Designing a nanobody against a Paraliobacillus PqqD chaperone

The target is a PqqD family peptide modification chaperone from Paraliobacillus.

Target sequence: MINSQLTNQQMYIQSKDNVIHSNEQKQMVVNMDNGTCYDLGEIGQVIWEVLSMAATIDQIVTILTTEFEVTNEECRSIVEQFITELLATGLIETDQESR

Starting nanobody sequence: QVQLVESGGGLVQAGDSLRLSCAASGRTSSIKTMAWFRQAPGKEREFVAAIRWSGGSTYYADSVRGRFTISKDNAKNTVNLRMNSLKSEDTAIYYCAASTSLILIGGFDEDGFDYWGQGTQVTVSS

Computed backbone of the complex, before any changes:
Amino acid sequence: MINSQLTNQQMYIQSKDNVIHSNEQKQMVVNMDNGTCYDLGEIGQVIWEVLSMAATIDQIVTILTTEFEVTNEECRSIVEQFITELLATGLIETDQESR
Amino acid sequence: QVQLVESGGGLVQAGDSLRLSCAASGRTSSIKTMAWFRQAPGKEREFVAAIRWSGGSTYYADSVRGRFTISKDNAKNTVNLRMNSLKSEDTAIYYCAASTSLILIGGFDEDGFDYWGQGTQVTVSS
Repeated sequence: MINSQLTNQQMYIQSKDNVIHSNEQKQMVVNMDNGTCYDLGEIGQVIWEVLSMAATIDQIVTILTTEFEVTNEECRSIVEQFITELLATGLIETDQESR
Repeated sequence: QVQLVESGGGLVQAGDSLRLSCAASGRTSSIKTMAWFRQAPGKEREFVAAIRWSGGSTYYADSVRGRFTISKDNAKNTVNLRMNSLKSEDTAIYYCAASTSLILIGGFDEDGFDYWGQGTQVTVSS
């Protein structure tokens, strides 16, 4: 079953009130609504930083395939998994102009 | 489906070293992080150490930092925990765990791990 709820046209953006916290060699992101800290890993951190501005999955994939030597298919699968997980944690949200 | 099998537990004296191993089999390509937890008698299961499969970043509970070392062998799909300078408070059942999630919860709640081994007993006598 294709994950059709993640579309190339949907924009995603960091939720307000999230804060990057650096502790020695690690960066974590805190969901300020519930106080949970998350470690995103190296690739997740890059995706998080791209989403400081609204972006589509295609835009994120383009940035990552430009910066890393990965196939487009592998990159898209990783990005889709990160977006799904970031949405579930509340760290990002869909960006709709009527918000 | 992923299966995890721990080995290497046993009875040792305080100050001794032990090496635990965890072998992963099955759909191992889905594993993003492997970890060790432990549960002492009458206590809740607690995080010990974790390692990301990609990149190899490691994480340790404060109680074991500097004494325990987590490592991985990609070719064998195994994770090892080298435990040095063992203390009586290290006595516990040690569990191997694996997460398929790319994002890790700080503090390493056991609910973030999808697969668990049956555990191996480590007993440290004084």

Every structure here is modelled, and every verdict on binding is a prediction drawn from those models, with nothing measured.

With p.Ser54Tyr in place in round 1, predicted binding rises. Ser54, in the binder's CDR2 loop, has no lasting contact with the target. Tyrosine reaches a target helix, hydrogen bonding to Glu74 and resting against Glu74 and Ile78. Its ring probably suits the nonpolar isoleucine while its hydroxyl suits the acid. This variant becomes the parent, the best design so far and the base for further changes.

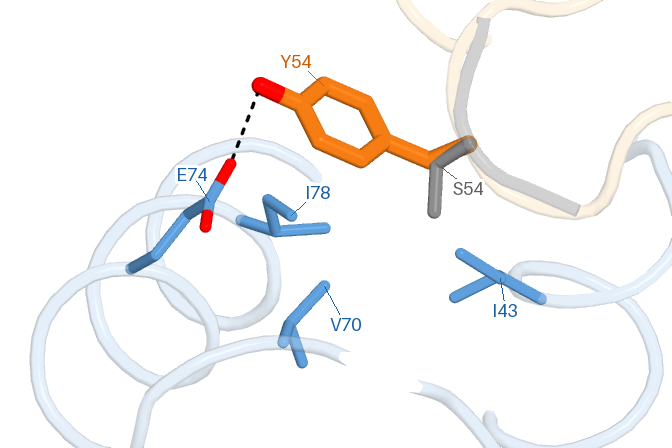
The p.Ser54Tyr site with the old binder laid onto the new pose, showing the old side chain in gray, the new one in orange and target Ile43, Val70, Glu74 and Ile78 in blue. Each close-up shows one of several predicted models, with close polar atoms joined by dashes; only those that persist from model to model count as bonds in the text.

Next to the parent, round 2's p.Tyr59Trp variant is predicted to bind far worse. Tyr59, also in CDR2, lies against Asp39 on a target strand and hydrogen bonds to it. The variant has no reliable pose, so its contacts are unknown, but tryptophan is bulkier and lacks the hydroxyl, and may be unable to reproduce that fit. Tyr59 stays.

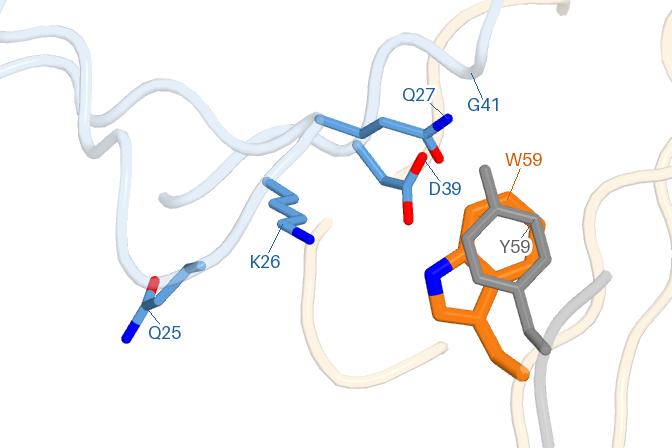
The p.Tyr59Trp change with target Gln25, Lys26, Gln27, Asp39 and Gly41.

Round 3 enters p.Arg52Ser, p.Tyr59Phe and p.Leu104Phe, and the prediction is a large regression from the parent. In CDR2, Arg52 forms a salt bridge with target Asp39, hydrogen bonds to its backbone and leans on target Gly41. In CDR3, Leu104 pairs with the same aspartate, backbone to backbone. The variant cannot be placed with confidence and is dropped. Removing both a positive charge and a hydroxyl from around Asp39 is a plausible cause, though no single change can be blamed.

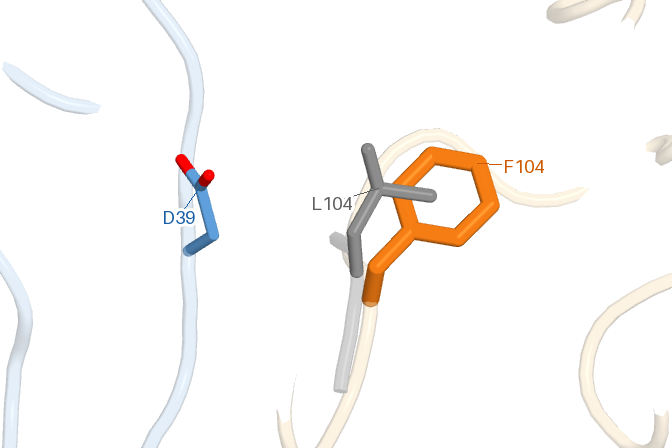
The p.Leu104Phe change beside target Asp39.

In comparison to the parent, the round 4 binder carrying p.Tyr54Ser, p.Leu104Gly and p.Gly107Pro shows a large loss of predicted affinity. No dependable pose emerges. The first change removes the ring that meets target Glu74 and Ile78. The others could reshape CDR3, since glycine loosens the backbone that bonds to target Asp39, and proline restricts a position with no stable contact of its own. None is kept.

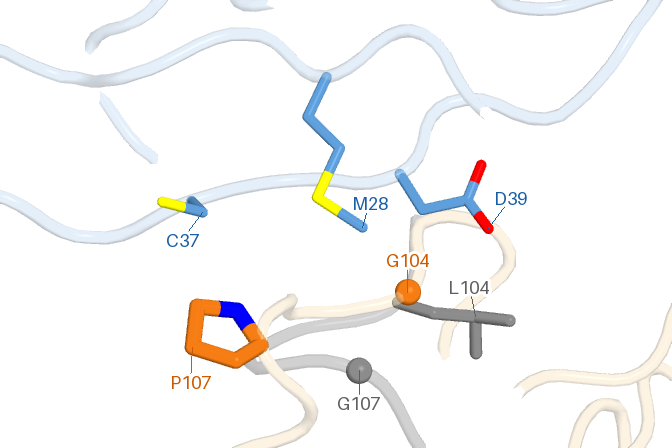
The p.Leu104Gly and p.Gly107Pro changes with target Met28, Cys37 and Asp39.

Checked in silico in round 5, p.Leu104Val looks like a downgrade. Valine makes the same backbone hydrogen bond with target Asp39 as leucine does, so the contacts do not explain the loss. Perhaps the shorter side chain supports this stretch of CDR3 less well. The parent keeps its leucine.

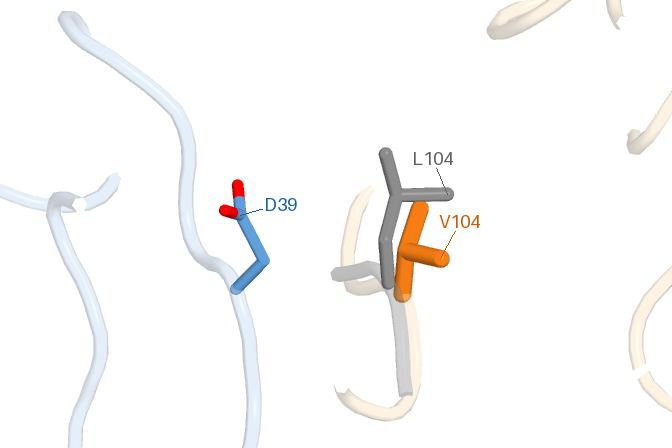
The p.Leu104Val change beside target Asp39.

Following p.Arg52Ser, p.Tyr54Ser and p.Leu104Gly in round 6, modelled binding is sharply reduced. These changes strip away the charge that pairs with target Asp39, the ring that covers target Ile78 and the side chain at the CDR3 backbone pairing. Small residues probably leave too little to hold the target, but the pose is uncertain and their effects cannot be separated. The parent stands.

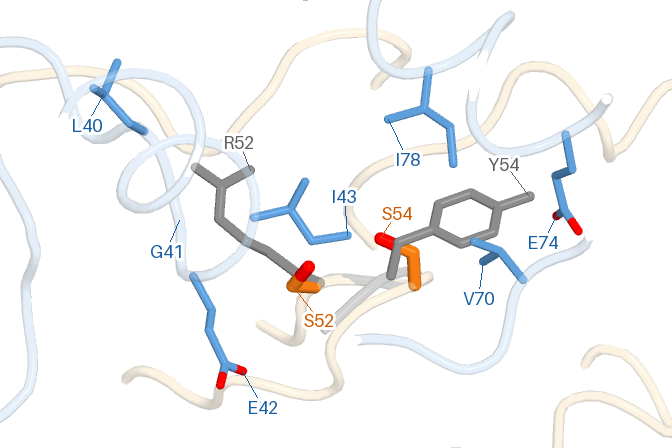
The p.Arg52Ser and p.Tyr54Ser changes laid onto the parent's pose, with target residues including Gly41, Glu74 and Ile78.

With p.Ser57Thr in place in round 7, predicted binding stays about level. Ser57 in CDR2 only grazes target Glu42, and threonine only brushes target Gln27. Both side chains are small and polar, and an extra methyl group seems to matter little at the fringe of the interface. With no clear gain, Ser57 is retained.

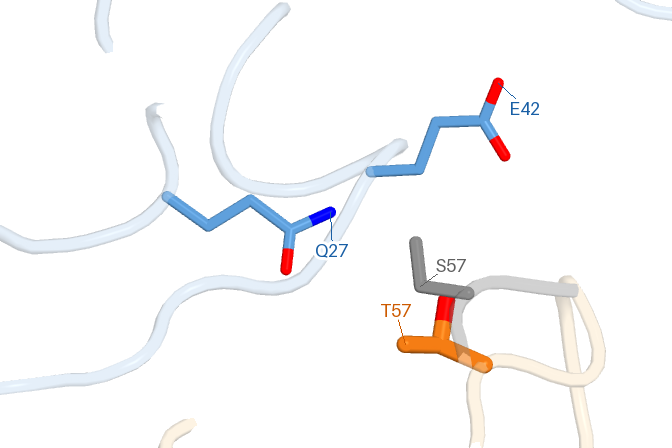
The p.Ser57Thr change with target Gln27 and Glu42.

Next to the parent, the round 8 variant with p.Arg52Lys and p.Tyr59Phe is expected to bind much worse. Both swaps look conservative, yet both alter groups that engage target Asp39. Lysine keeps the charge but lacks arginine's flat, hydrogen-bonding guanidinium group, while phenylalanine keeps the ring but lacks the hydroxyl. Either loss could matter, and the model offers no trustworthy pose. Both changes are discarded.

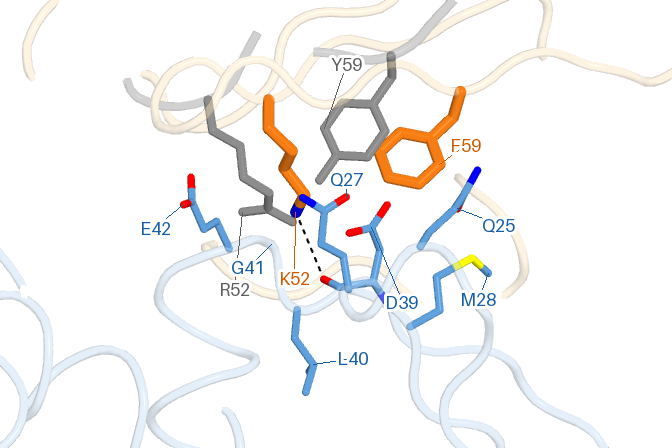
The p.Arg52Lys and p.Tyr59Phe changes with target residues including Gln27, Asp39 and Gly41.

Round 9 enters p.Arg52Lys with p.Leu104Ile, and the computed result is a steep regression. The binder's Tyr59 is intact this time, but there is still no convincing pose. Isoleucine can in principle keep the backbone bond to target Asp39, so suspicion falls on lysine as a poor substitute in the salt bridge, although the pair does not isolate it. The parent is unchanged.

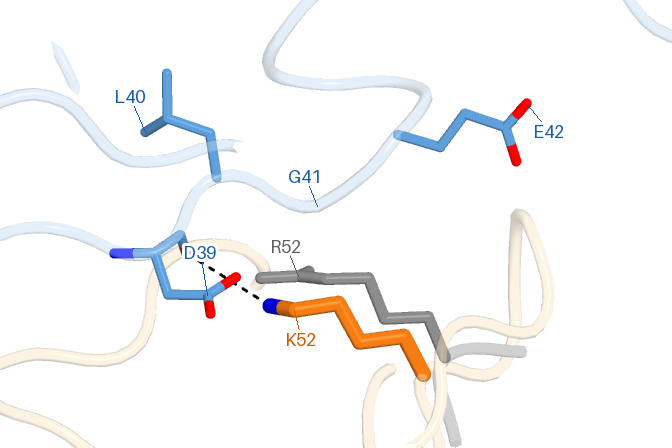
The p.Arg52Lys change with target Asp39, Leu40, Gly41 and Glu42.

In comparison to the parent, the round 10 binder carrying p.Ser101Phe, p.Ile103Asp and p.Ile105Val shows a severe loss of modelled affinity. In the parent's CDR3, Ile103 nestles among target Tyr38, Leu40, Phe82, Glu85 and Leu86, with its backbone hydrogen bonded to Glu85. Binder Ile105 rests on target Tyr38, and binder Ser101 skims target Gln81 and Glu85. Putting aspartate into a largely hydrophobic patch beside a glutamate is the likeliest problem, though combined changes and an unresolved pose leave that an inference. None carries forward.

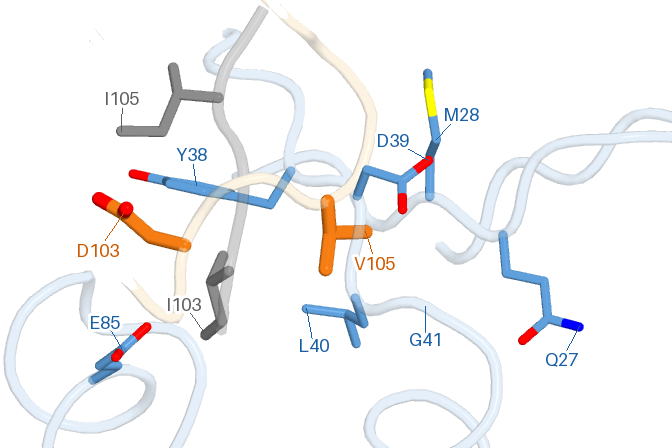
The p.Ile103Asp and p.Ile105Val changes laid onto the parent's pose, with target residues including Tyr38, Leu40 and Glu85.

Checked in silico in round 11, the combination of p.Arg52Thr, p.Ser57Thr and p.Ser101Lys looks like a major downgrade. The model cannot settle on a pose. Threonine at binder position 57 is roughly neutral alone, which points toward the other two changes. Thr52 cannot form a salt bridge with target Asp39, and any attraction between Lys101 and target Glu85 apparently fails to compensate. The variant is set aside.

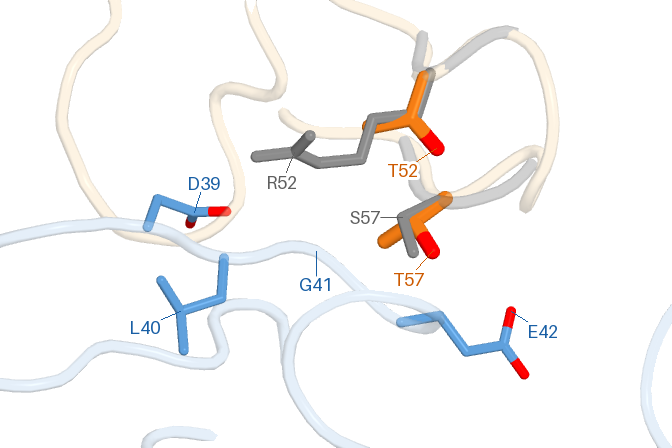
The p.Arg52Thr and p.Ser57Thr changes laid onto the parent's pose, with target Asp39, Leu40, Gly41 and Glu42.

Following p.Arg52Gln in round 12, predicted binding is greatly reduced. Here the arginine is replaced alone, and that is enough to lose a reliable pose. Glutamine can donate hydrogen bonds, but it is shorter and neutral. The site probably depends on arginine's combination of charge, reach and shape to engage target Asp39 while lying against Gly41. Arg52 stays.

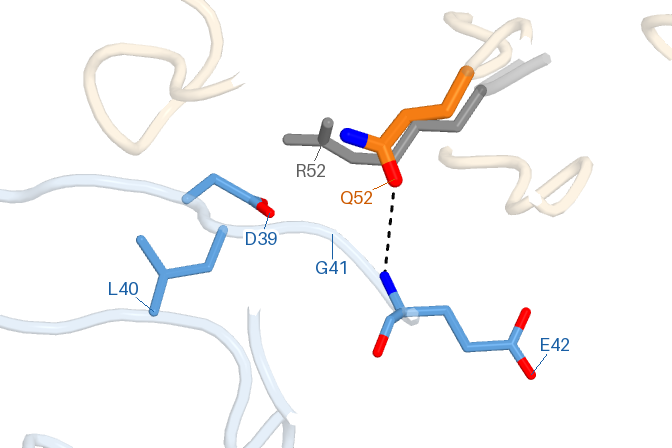
The p.Arg52Gln change with target Asp39, Leu40, Gly41 and Glu42.

With p.Leu104Ile, p.Ile105Val and p.Gly112Gln in place in round 13, predicted binding rises. The contacts at these CDR3 positions do not show why: Ile104 keeps the backbone bond to target Asp39, Val105 still sits against target Tyr38, and Gln112, like the glycine before it, has no persistent partner on the target. The loop may hold its bound shape more readily, but no single change can take the credit. All three pass into the new parent.

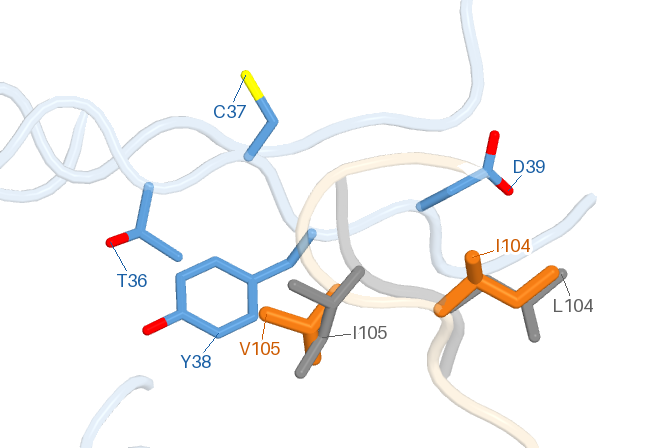
The p.Leu104Ile and p.Ile105Val changes with target Thr36, Cys37, Tyr38 and Asp39.

Next to this parent, the round 14 variant with p.Tyr54Leu, p.Tyr59Leu and p.Ile104Asp is predicted to bind far worse. In the parent, Tyr54 now simply rests on target Ile78, while Tyr59 and Ile104 hydrogen bond to target Asp39. Leucine cannot supply Tyr59's hydroxyl, and Asp104 would bring a negative charge close to the target's own. Either could explain the lack of a credible pose, and the variant is dropped.

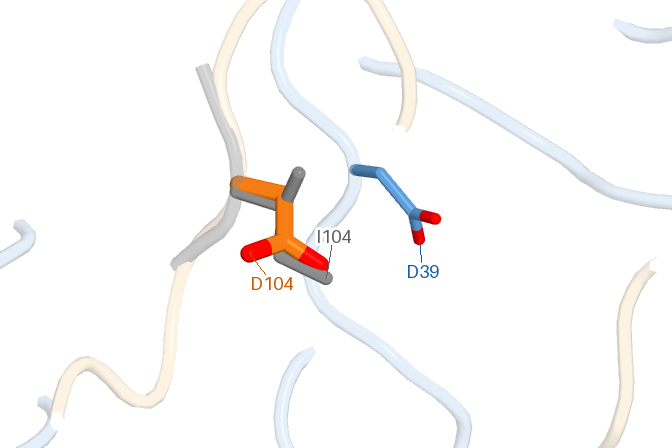
The p.Ile104Asp change beside target Asp39.

Round 15 enters p.Gly107Leu alone, and the model returns a large regression. Gly107 in CDR3 has no regular contact with the target, and the variant's placement is uncertain, so contacts offer no explanation. A leucine may be hard to accommodate among the loop's present neighbours. The parent is retained.

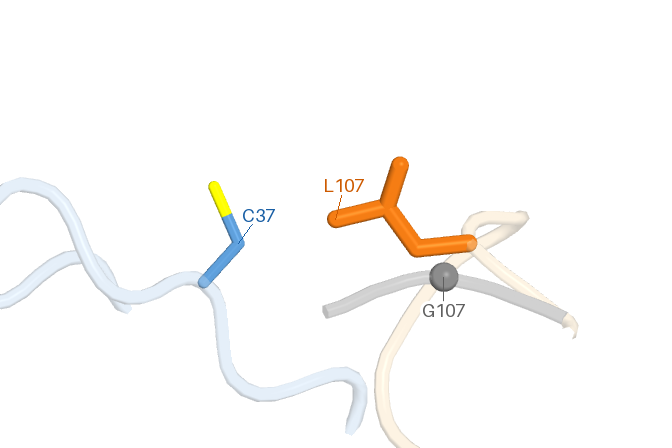
The p.Gly107Leu change laid onto the parent's pose, with target Cys37.

In comparison to the parent, the round 16 binder carrying p.Arg52His, p.Tyr59Phe and p.Ile104Leu shows a heavy loss of computed affinity. All three positions meet target Asp39 in the parent, and the variant has no well-defined pose. Leu104 is compatible with earlier parents, so the CDR2 changes are the stronger suspects: histidine is short and usually uncharged, and phenylalanine has no hydroxyl to offer. None is adopted.

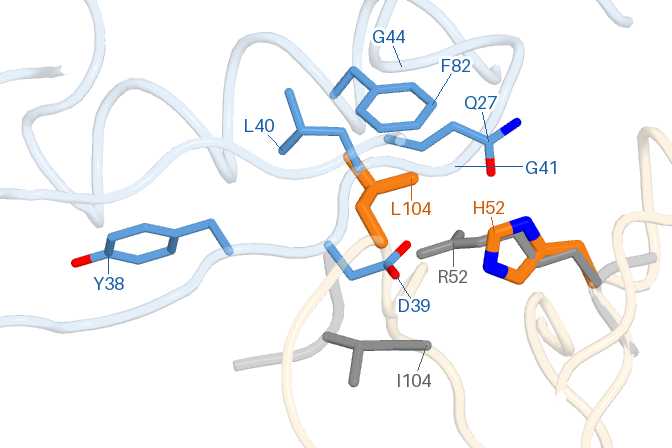
The p.Ile104Leu and p.Arg52His changes laid onto the parent's pose, with target residues including Tyr38, Asp39 and Gly41.

Checked in silico in round 17, the set of p.Arg52Tyr, p.Gly55Phe and p.Leu102Asn looks like a substantial downgrade. Tyrosine removes the charge facing target Asp39. Phenylalanine adds bulk in CDR2 where Gly55 just skirts target Glu42 and Ile43. Asparagine puts a polar group in CDR3 where Leu102 lies against target Gln81 and Phe82. Any of these could contribute, the new contacts cannot be established, and the parent stands.

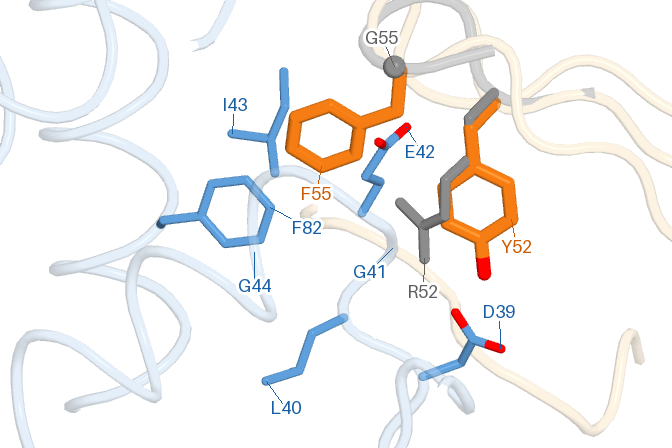
The p.Gly55Phe and p.Arg52Tyr changes laid onto the parent's pose, with target residues including Asp39, Gly41, Glu42 and Ile43.

Following p.Leu102Lys in round 18, expected binding is strongly reduced. The binder's Leu102 covers Gln81 and Phe82 on the target helix and hydrogen bonds to target Glu85 through its backbone. Lysine might seem a good partner for that glutamate, yet the variant finds no secure pose. Hydrophobic packing probably matters more here than a possible charge pair. Leu102 stays.

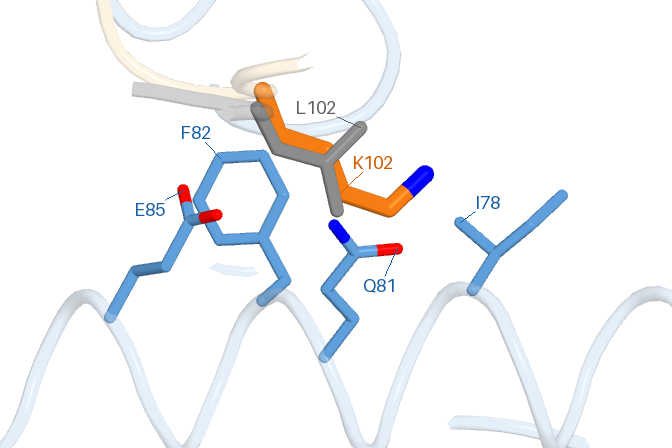
The p.Leu102Lys change with target Ile78, Gln81, Phe82 and Glu85.

With p.Gly107Leu and p.Phe108Gly in place in round 19, predicted binding rises. Neither CDR3 position holds a contact with the target before or after. Elsewhere, binder Ile104 gains packing against target Asp39, while binder Gly106 loses its backbone hydrogen bond to target Cys37. Since Leu107 alone fares so badly, the neighbouring glycine may supply the room or flexibility it needs, though p.Phe108Gly is never tested by itself. Both changes are kept.

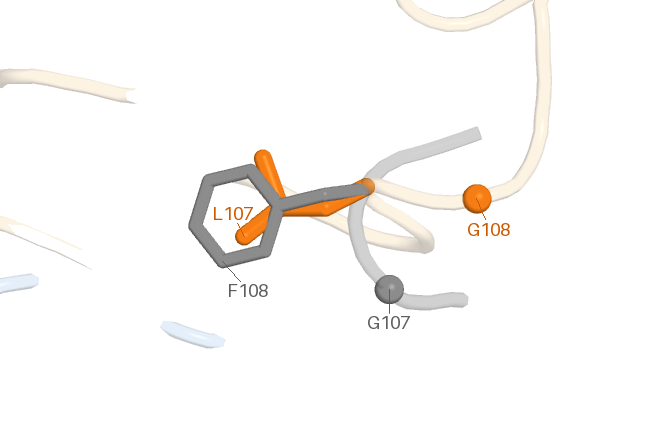
The p.Gly107Leu and p.Phe108Gly changes, with no target residue near enough to be drawn.

The round 19 design is the best overall, and it is predicted to bind far better than the starting nanobody. It carries p.Ser54Tyr, p.Leu104Ile, p.Ile105Val, p.Gly107Leu, p.Phe108Gly and p.Gly112Gln, and its interface is modelled with confidence.

Final sequence: QVQLVESGGGLVQAGDSLRLSCAASGRTSSIKTMAWFRQAPGKEREFVAAIRWYGGSTYYADSVRGRFTISKDNAKNTVNLRMNSLKSEDTAIYYCAASTSLIIVGLGDEDQFDYWGQGTQVTVSS

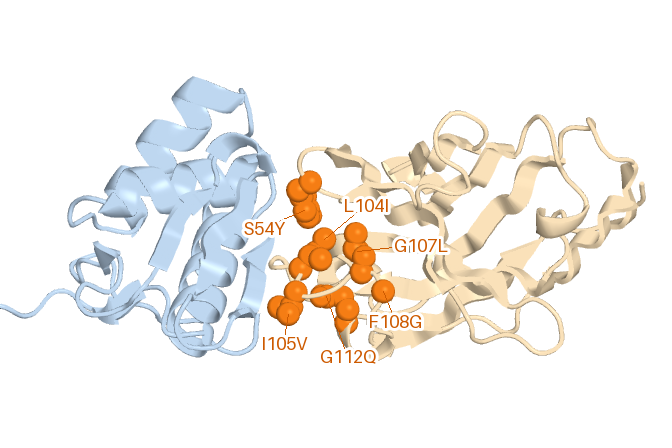
The whole final complex, with the target in pale blue, the binder in pale orange and side chains that differ from the start as orange spheres.

The predictions favor a binder that surrounds target Asp39. That means arginine at binder position 52 for the salt bridge, tyrosine at 59 for its hydrogen bond and packing, and a backbone pairing from position 104. Isoleucine or leucine serves at 104, while valine does less well than leucine. Every variant that replaces Arg52 or Tyr59 fares far worse, although only glutamine at 52 and tryptophan at 59 are tested alone.

They also favor hydrophobic cover for the neighbouring target surface. Binder Leu102 lies on target Ile78, Gln81 and Phe82, binder Ile103 fills the patch around target Tyr38, Leu40, Phe82 and Leu86, and valine or isoleucine at binder position 105 meets Tyr38. The backbone of binder Thr100, Leu102 and Ile103 ties this stretch to target Gln81 and Glu85. Tyrosine at binder position 54 extends the interface along the helix at Ile78 and is the only change shown to improve the prediction alone.

The things to avoid are weakening the binder's grip on target Asp39, placing lysine at 102 and, judging from combined changes, placing aspartate at 103 or 104 or glycine at 104. Loop residues that stay clear of the target need care too: the predictions reject leucine at binder position 107 beside Phe108, yet favor it beside Gly108.